Student: The target is alpha-1,3-mannosyl-glycoprotein 4-beta-N-acetylglucosaminyltransferase B-like, from Amniota.

Target sequence: MLHKPHVNPPAKVTTSLRIFQDYTLEKVYEGIDCFWAFSPVAGDYILFTFSQPLKAEGYLFRSGNMEHPGDKLYNTTVEVLPAVETELLKDAIGQGDKVNYQTTKDGYLKIGTFDNGIAEDIISPSVGKIQAIRLSIHSNSSVWALLSEIFIKTS

Starting nanobody, numbered sequentially: DVQLVESGGGLVQAGGSLRLSCAASGFTFDTYEMYWGRQAPGKGREWVSGISYLGESKAYASSVKGRFTISRDNAKNTLYLQMNNLKPEDTALYYCVKDRVDRTGYNPDDDDYDYWGQGTQVTVSS

Structure prediction before any mutation:
Amino acid sequence: MLHKPHVNPPAKVTTSLRIFQDYTLEKVYEGIDCFWAFSPVAGDYILFTFSQPLKAEGYLFRSGNMEHPGDKLYNTTVEVLPAVETELLKDAIGQGDKVNYQTTKDGYLKIGTFDNGIAEDIISPSVGKIQAIRLSIHSNSSVWALLSEIFIKTS
Amino acid sequence: DVQLVESGGGLVQAGGSLRLSCAASGFTFDTYEMYWGRQAPGKGREWVSGISYLGESKAYASSVKGRFTISRDNAKNTLYLQMNNLKPEDTALYYCVKDRVDRTGYNPDDDDYDYWGQGTQVTVSS
């Protein structure tokens, strides 16, 4: 088995979802198997907390797979927690190229959403280093949730 | 009072088919995930198949995939397992299983248990 087709940064993975059998988040994060959980409810989340603040350039989260194509994440946002840094708060970072990311009450930036089971985008350099990525689920779902691929691109 | 009453078991020749039914009462059937489990002689309980509360997600143990089909009729509070191309190793007591979590907003904690019915015997002869 090829162990490192994609190397995600070290992270603690946690979730409010009820995991089906042993299809854990660690397995999909490491590229070993899928994550699979019972039907989500609004307010459920998946959280990747990095061991060190890091600059992420982009992400891909894929839900569902060939065997279970309907077990997608729906109405789910991708959010990042900016790290508090000593870097200068310059006009270019705070004013120049930041686009109106919505901010959650607990300080996350909403940087994307799942569409047809996939969330994939670049992360604006203006975000700087991040401490965490969170997938936030905003509605109940009548299907199970299967996460088949996680790819976090760093520098 | 959760009640799960399985039926449809019996003795069948290898290659044959059976359809199991589970009549459910005492809870709001269409808000709970449901499973079939089985226990072969001298073995522990084995998960066989599961179905989401509206029937839109289904999963099967690798040993039965392609041969067994789970379904539910929420208007009749009934869970089904269609078993085709039966093999002697399918011989077991088959259980209807109600998941412990109401999917209308409750998140599960550790240590709660699923409810298992009394079971229906399936015996597959060579």

Tutor: The structures and changes in binding discussed here all come from computation, not measurement.

Student: What does E33D do? The binder's Glu33, in CDR1, rests against the target's Phe38 and Trp144 and hydrogen-bonds to Ser39 and Trp144.

Tutor: It gives a predicted loss. Asp33 keeps the Phe38 contact and the Trp144 bond but loses the rest, probably through its shorter reach.

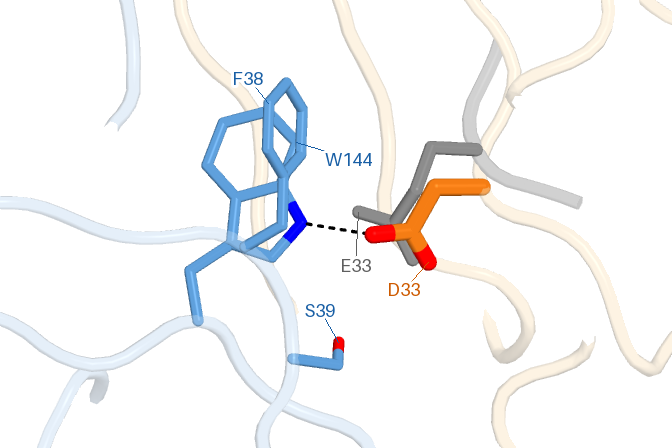
E33D beside Phe38, Ser39 and Trp144, with the old side chain gray, the new one orange and target residues blue. In every panel, a dashed line is a polar contact in that particular model; the description keeps to bonds found in a majority of the models.

Student: And S52H? Ser52, in CDR2, lies against the target's Trp144 and bonds to the backbone of Ser142.

Tutor: It is predicted to impair binding greatly. No reliable bound structure emerges; perhaps a ring cannot fit where serine does.

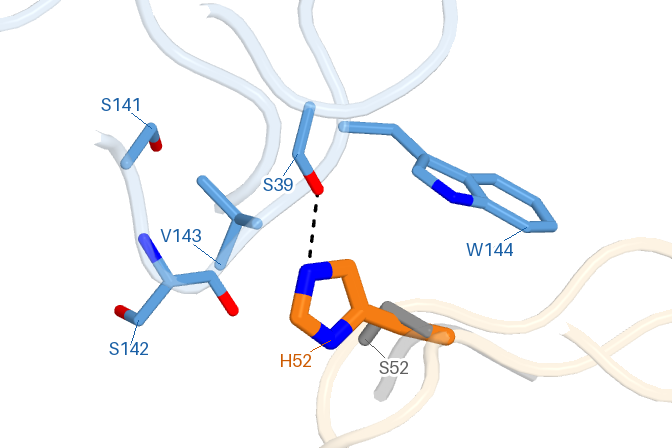
S52H near the target's Ser142 and Trp144.

Student: What about S52M/R103N? It replaces that serine and CDR3's Arg103, which bonds to the backbone of the target's Ser39.

Tutor: A large predicted loss, with the binder's placement uncertain. Crowding at position 52 would fit both designs, though this pair doesn't separate its mutations.

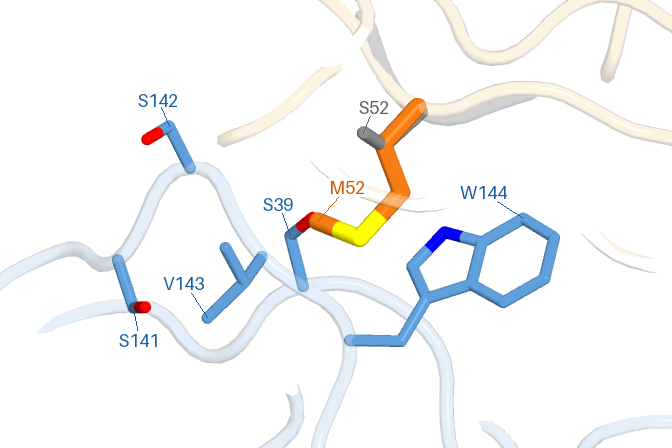
S52M near the target's Ser142 and Trp144, laid onto the earlier pose.

Student: How does Y35F fare? Tyr35, in CDR1, leans on the target's Phe38.

Tutor: It is predicted to improve binding and becomes the working design. Phe35 keeps that contact, so the benefit may come from removing a hydroxyl from greasy surroundings.

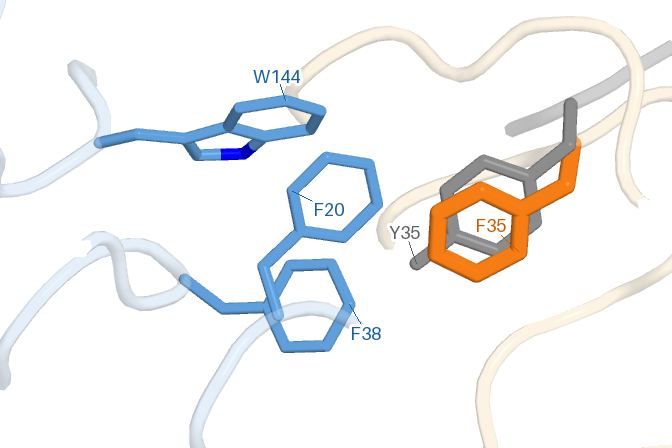
Y35F among the target's Phe20, Phe38 and Trp144.

Student: And L54K? Leu54, in CDR2, touches the target's Ser142.

Tutor: Predicted binding is essentially unchanged, so leucine stays. Lys54 makes the same contact, its charge presumably reaching into water.

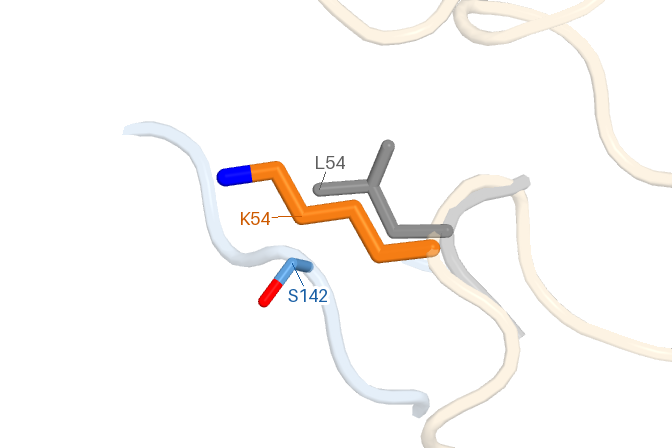
L54K beside the target's Ser142.

Student: What if L54F puts a ring at that Ser142 contact?

Tutor: No clear predicted change, so it isn't kept. Phe54 still touches Ser142, while the binder's Arg100 and Arg103 ease away from the target's Arg18. Position 54 seems tolerant.

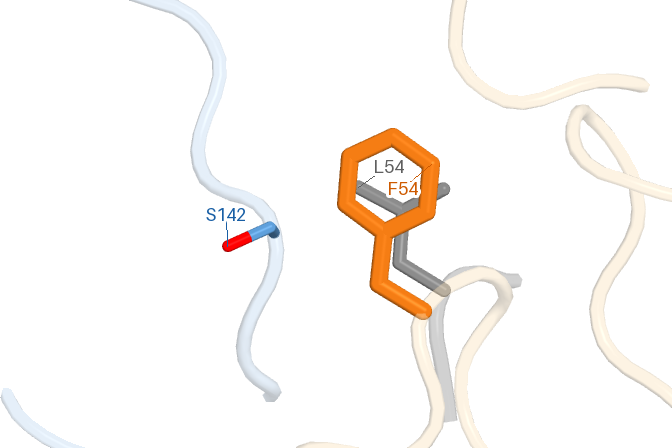
L54F beside the target's Ser142.

Student: What about S57A? Ser57, in CDR2, sits against the target's Trp144 and hydrogen-bonds to its backbone and to Asp71.

Tutor: The predicted loss is large, and the complex can't be modelled reliably. Alanine removes only the hydroxyl, suggesting that its hydrogen bonding matters greatly.

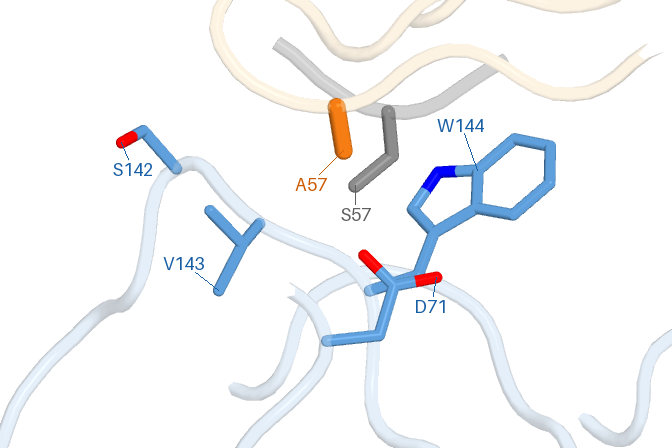
S57A near the target's Asp71 and Trp144.

Student: What does E33D do with Phe35 present? Glu33 still contacts the target's Phe38, Ser39 and Trp144.

Tutor: This time predicted binding holds about level, and Glu33 stays. Asp33 touches and bonds to Trp144 alone. The binder's Phe35 now reaches Trp144 too, possibly compensating.

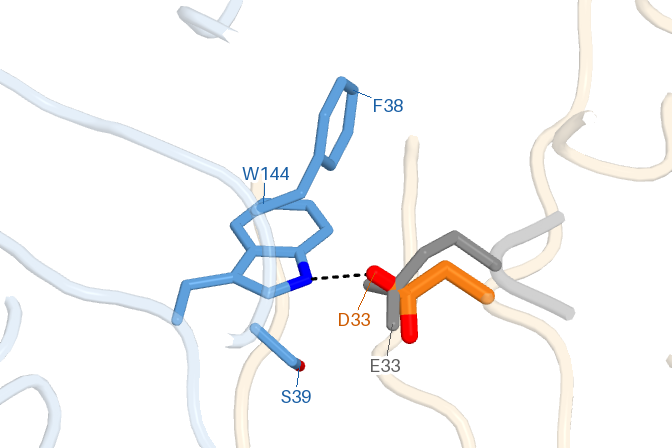
E33D beside the target's Phe38, Ser39 and Trp144.

Student: And S57E, replacing the serine bonded to the target's Asp71 and Trp144?

Tutor: It is predicted to impair binding severely, leaving no dependable structure. Glutamate is longer and would probably repel Asp71.

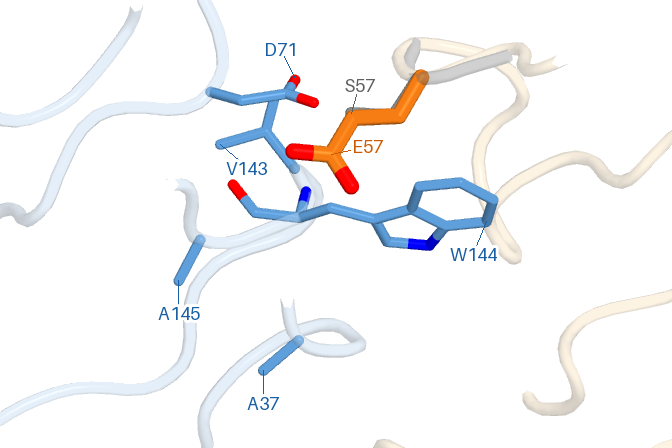
S57E near the target's Asp71 and Trp144, laid onto the earlier pose.

Student: How about E56H/A59I, both in CDR2? Glu56 bonds to the target's Ser142 and touches Val143; Ala59 nestles against Phe20, Trp36 and Trp144.

Tutor: Together they bring a large predicted loss. His56 keeps the Ser142 bond but loses Val143, and Ile59 meets the same three rings. Isoleucine may crowd them, but neither mutation is isolated.

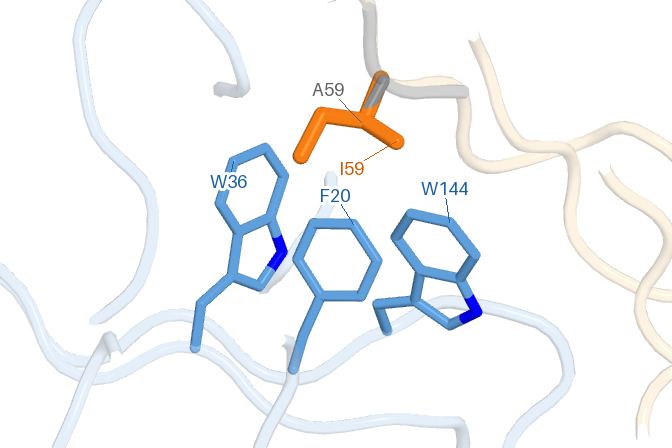
A59I against the target's Phe20, Trp36 and Trp144.

Student: What happens with S57N, putting an amide at serine's contacts with the target's Asp71 and Trp144?

Tutor: Predicted binding is greatly impaired, with no trustworthy placement. Asparagine can hydrogen-bond, so size and geometry apparently matter too.

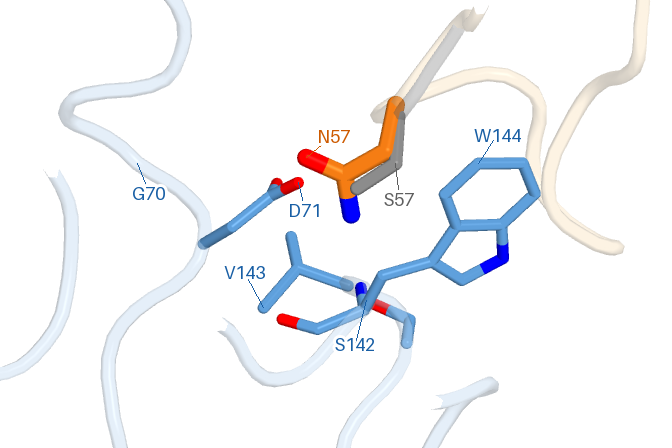
S57N near the target's Asp71 and Trp144, laid onto the earlier pose.

Student: And S57M/R100Y? Besides that serine, it changes CDR3's Arg100, which lies against the target's similarly charged Arg18.

Tutor: A large predicted loss, and the binding arrangement is unresolved. Losing Ser57 could explain it all, so we learn little about Tyr100.

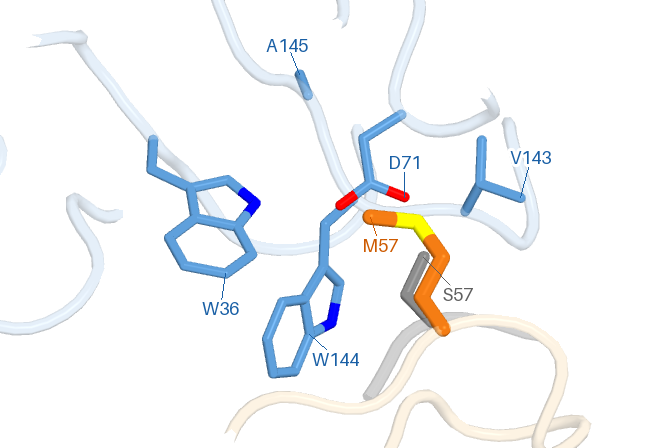
S57M near the target's Asp71 and Trp144, laid onto the earlier pose.

Student: What about V101L/R103N, in CDR3? Val101 only grazes the target's Arg18. Arg103 now sits near that positive charge and touches Phe38 and Ser39.

Tutor: The pair gives a predicted gain and becomes the working design. Leu101 settles against Arg18, and Asn103 bonds through its backbone to the target's Asn140. The binder's Tyr53 gains a bond to Ser142's backbone, while its Glu33 and Arg100 stop pressing on Phe38 and Arg18, respectively. Better packing and less repulsion may both help, but the credit can't be divided.

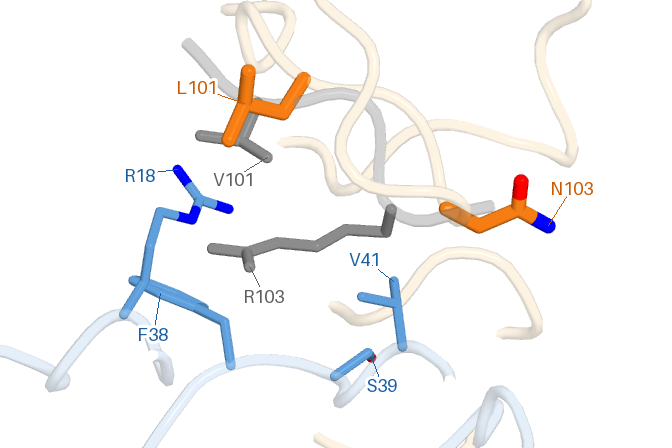
V101L/R103N near the target's Arg18, Phe38, Ser39 and Val41.

Student: And Y53A/T104E? Tyr53, in CDR2, lies along the target's Ser141 and Ser142, bonding to both backbones. Thr104, in CDR3, brushes Val41 and Asn140.

Tutor: This is predicted to impair binding greatly. Ala53 makes no lasting contact, and Glu104 remains peripheral. The binder's Ser52 loses its Ser142 bond, although Glu33 gains contacts with Phe38 and Ser39's backbone. Removing tyrosine is the likelier cause, though it isn't tested alone.

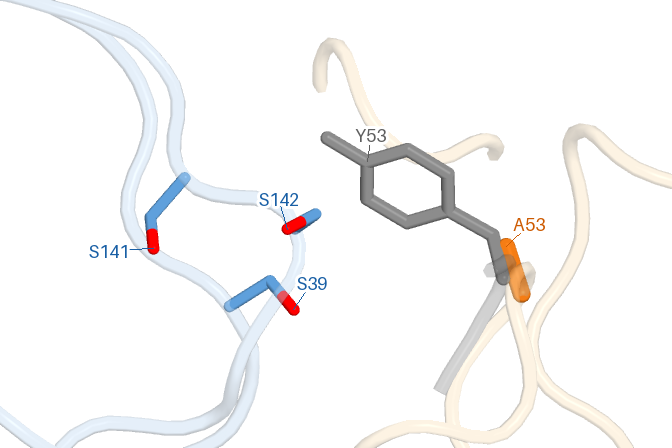
Y53A near the target's Ser39, Ser141 and Ser142.

Student: What does E33A do? Glu33 currently bonds to the target's Ser39 and Trp144 and rests on the latter.

Tutor: It brings a predicted gain, making this the working design. Ala33 has no persistent target contact. The binder's Ser52 and Tyr53 also lose bonds to Ser142's backbone, and Tyr53 stops pressing on Ser141, so contacts don't explain the result. Perhaps burying a carboxylate costs more than its bonds repay, a cost aspartate would share.

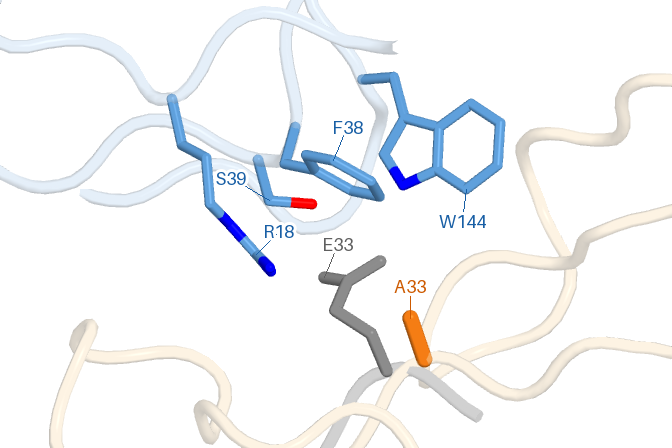
E33A near the target's Phe38, Ser39 and Trp144.

Student: How about S57R, placing a positive charge where serine bonds to the target's Asp71 and Trp144?

Tutor: The predicted loss is large, with no convincing complex. Arginine could pair with aspartate in principle, but is probably too bulky here.

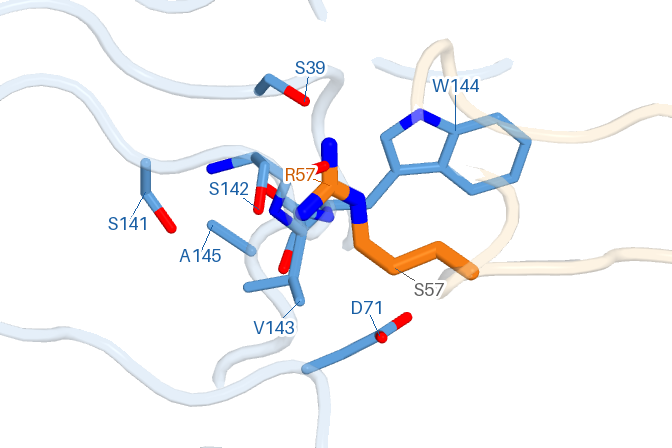
S57R near the target's Asp71 and Trp144, laid onto the earlier pose.

Student: And S57R/L101V, which also shortens the leucine touching the target's Arg18?

Tutor: Again predicted binding is badly impaired and the placement uncertain. Arg57 does that alone, so valine's effect can't be read.

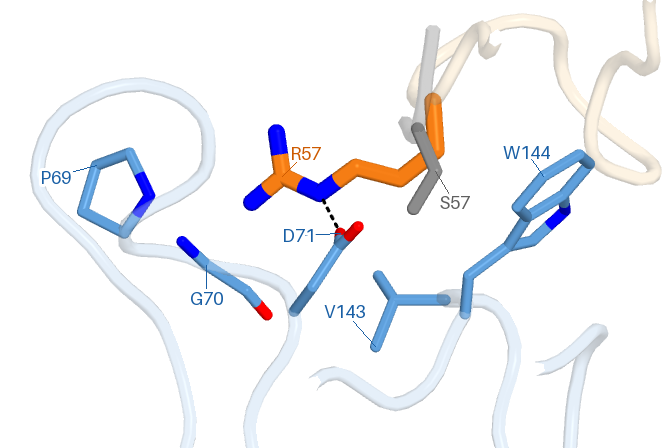
S57R near the target's Asp71 and Trp144.

Student: Which design is best overall?

Tutor: The one carrying E33A/Y35F/V101L/R103N, with a large predicted gain over the start and a confidently modelled interface.

Its sequence: DVQLVESGGGLVQAGGSLRLSCAASGFTFDTYAMFWGRQAPGKGREWVSGISYLGESKAYASSVKGRFTISRDNAKNTLYLQMNNLKPEDTALYYCVKDRLDNTGYNPDDDDYDYWGQGTQVTVSS

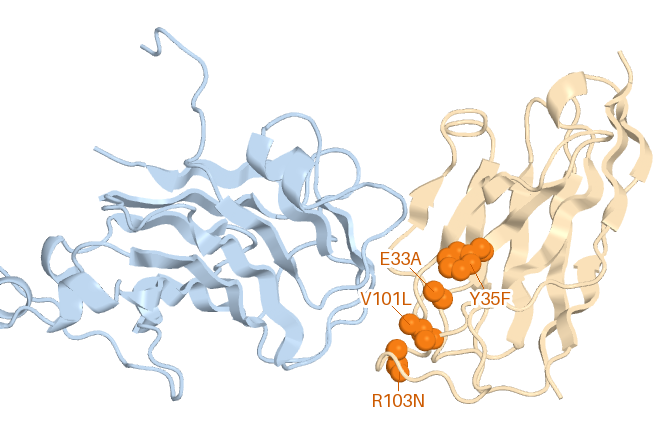
The final complex, with target pale blue, binder pale orange and mutated side chains as orange spheres.

Student: So what does this target want from a binder?

Tutor: The predictions favor small CDR2 residues around the target's Trp144. Ser57 is the clearest case: every replacement brings a large predicted loss, suggesting that a compact hydroxyl is needed beside Asp71. Serine is also favored over bulkier residues at 52. Tyr53, Glu56 and Ala59 look worth keeping, though they change only in pairs, while position 54 accepts varied side chains.

The target's aromatic patch seems to suit nonpolar partners: Phe35 against Phe38, the untested framework Trp47 against Phe20, and alanine rather than an acid at 33. Near the target's Arg18, the predictions favor Leu101 together with neutral Asn103. The binder's Asp99 and Lys65 form modelled salt bridges with Arg18 and Glu67, respectively, though neither is varied.

Above all, the predictions favor avoiding bulk at 52 and any departure from serine at 57.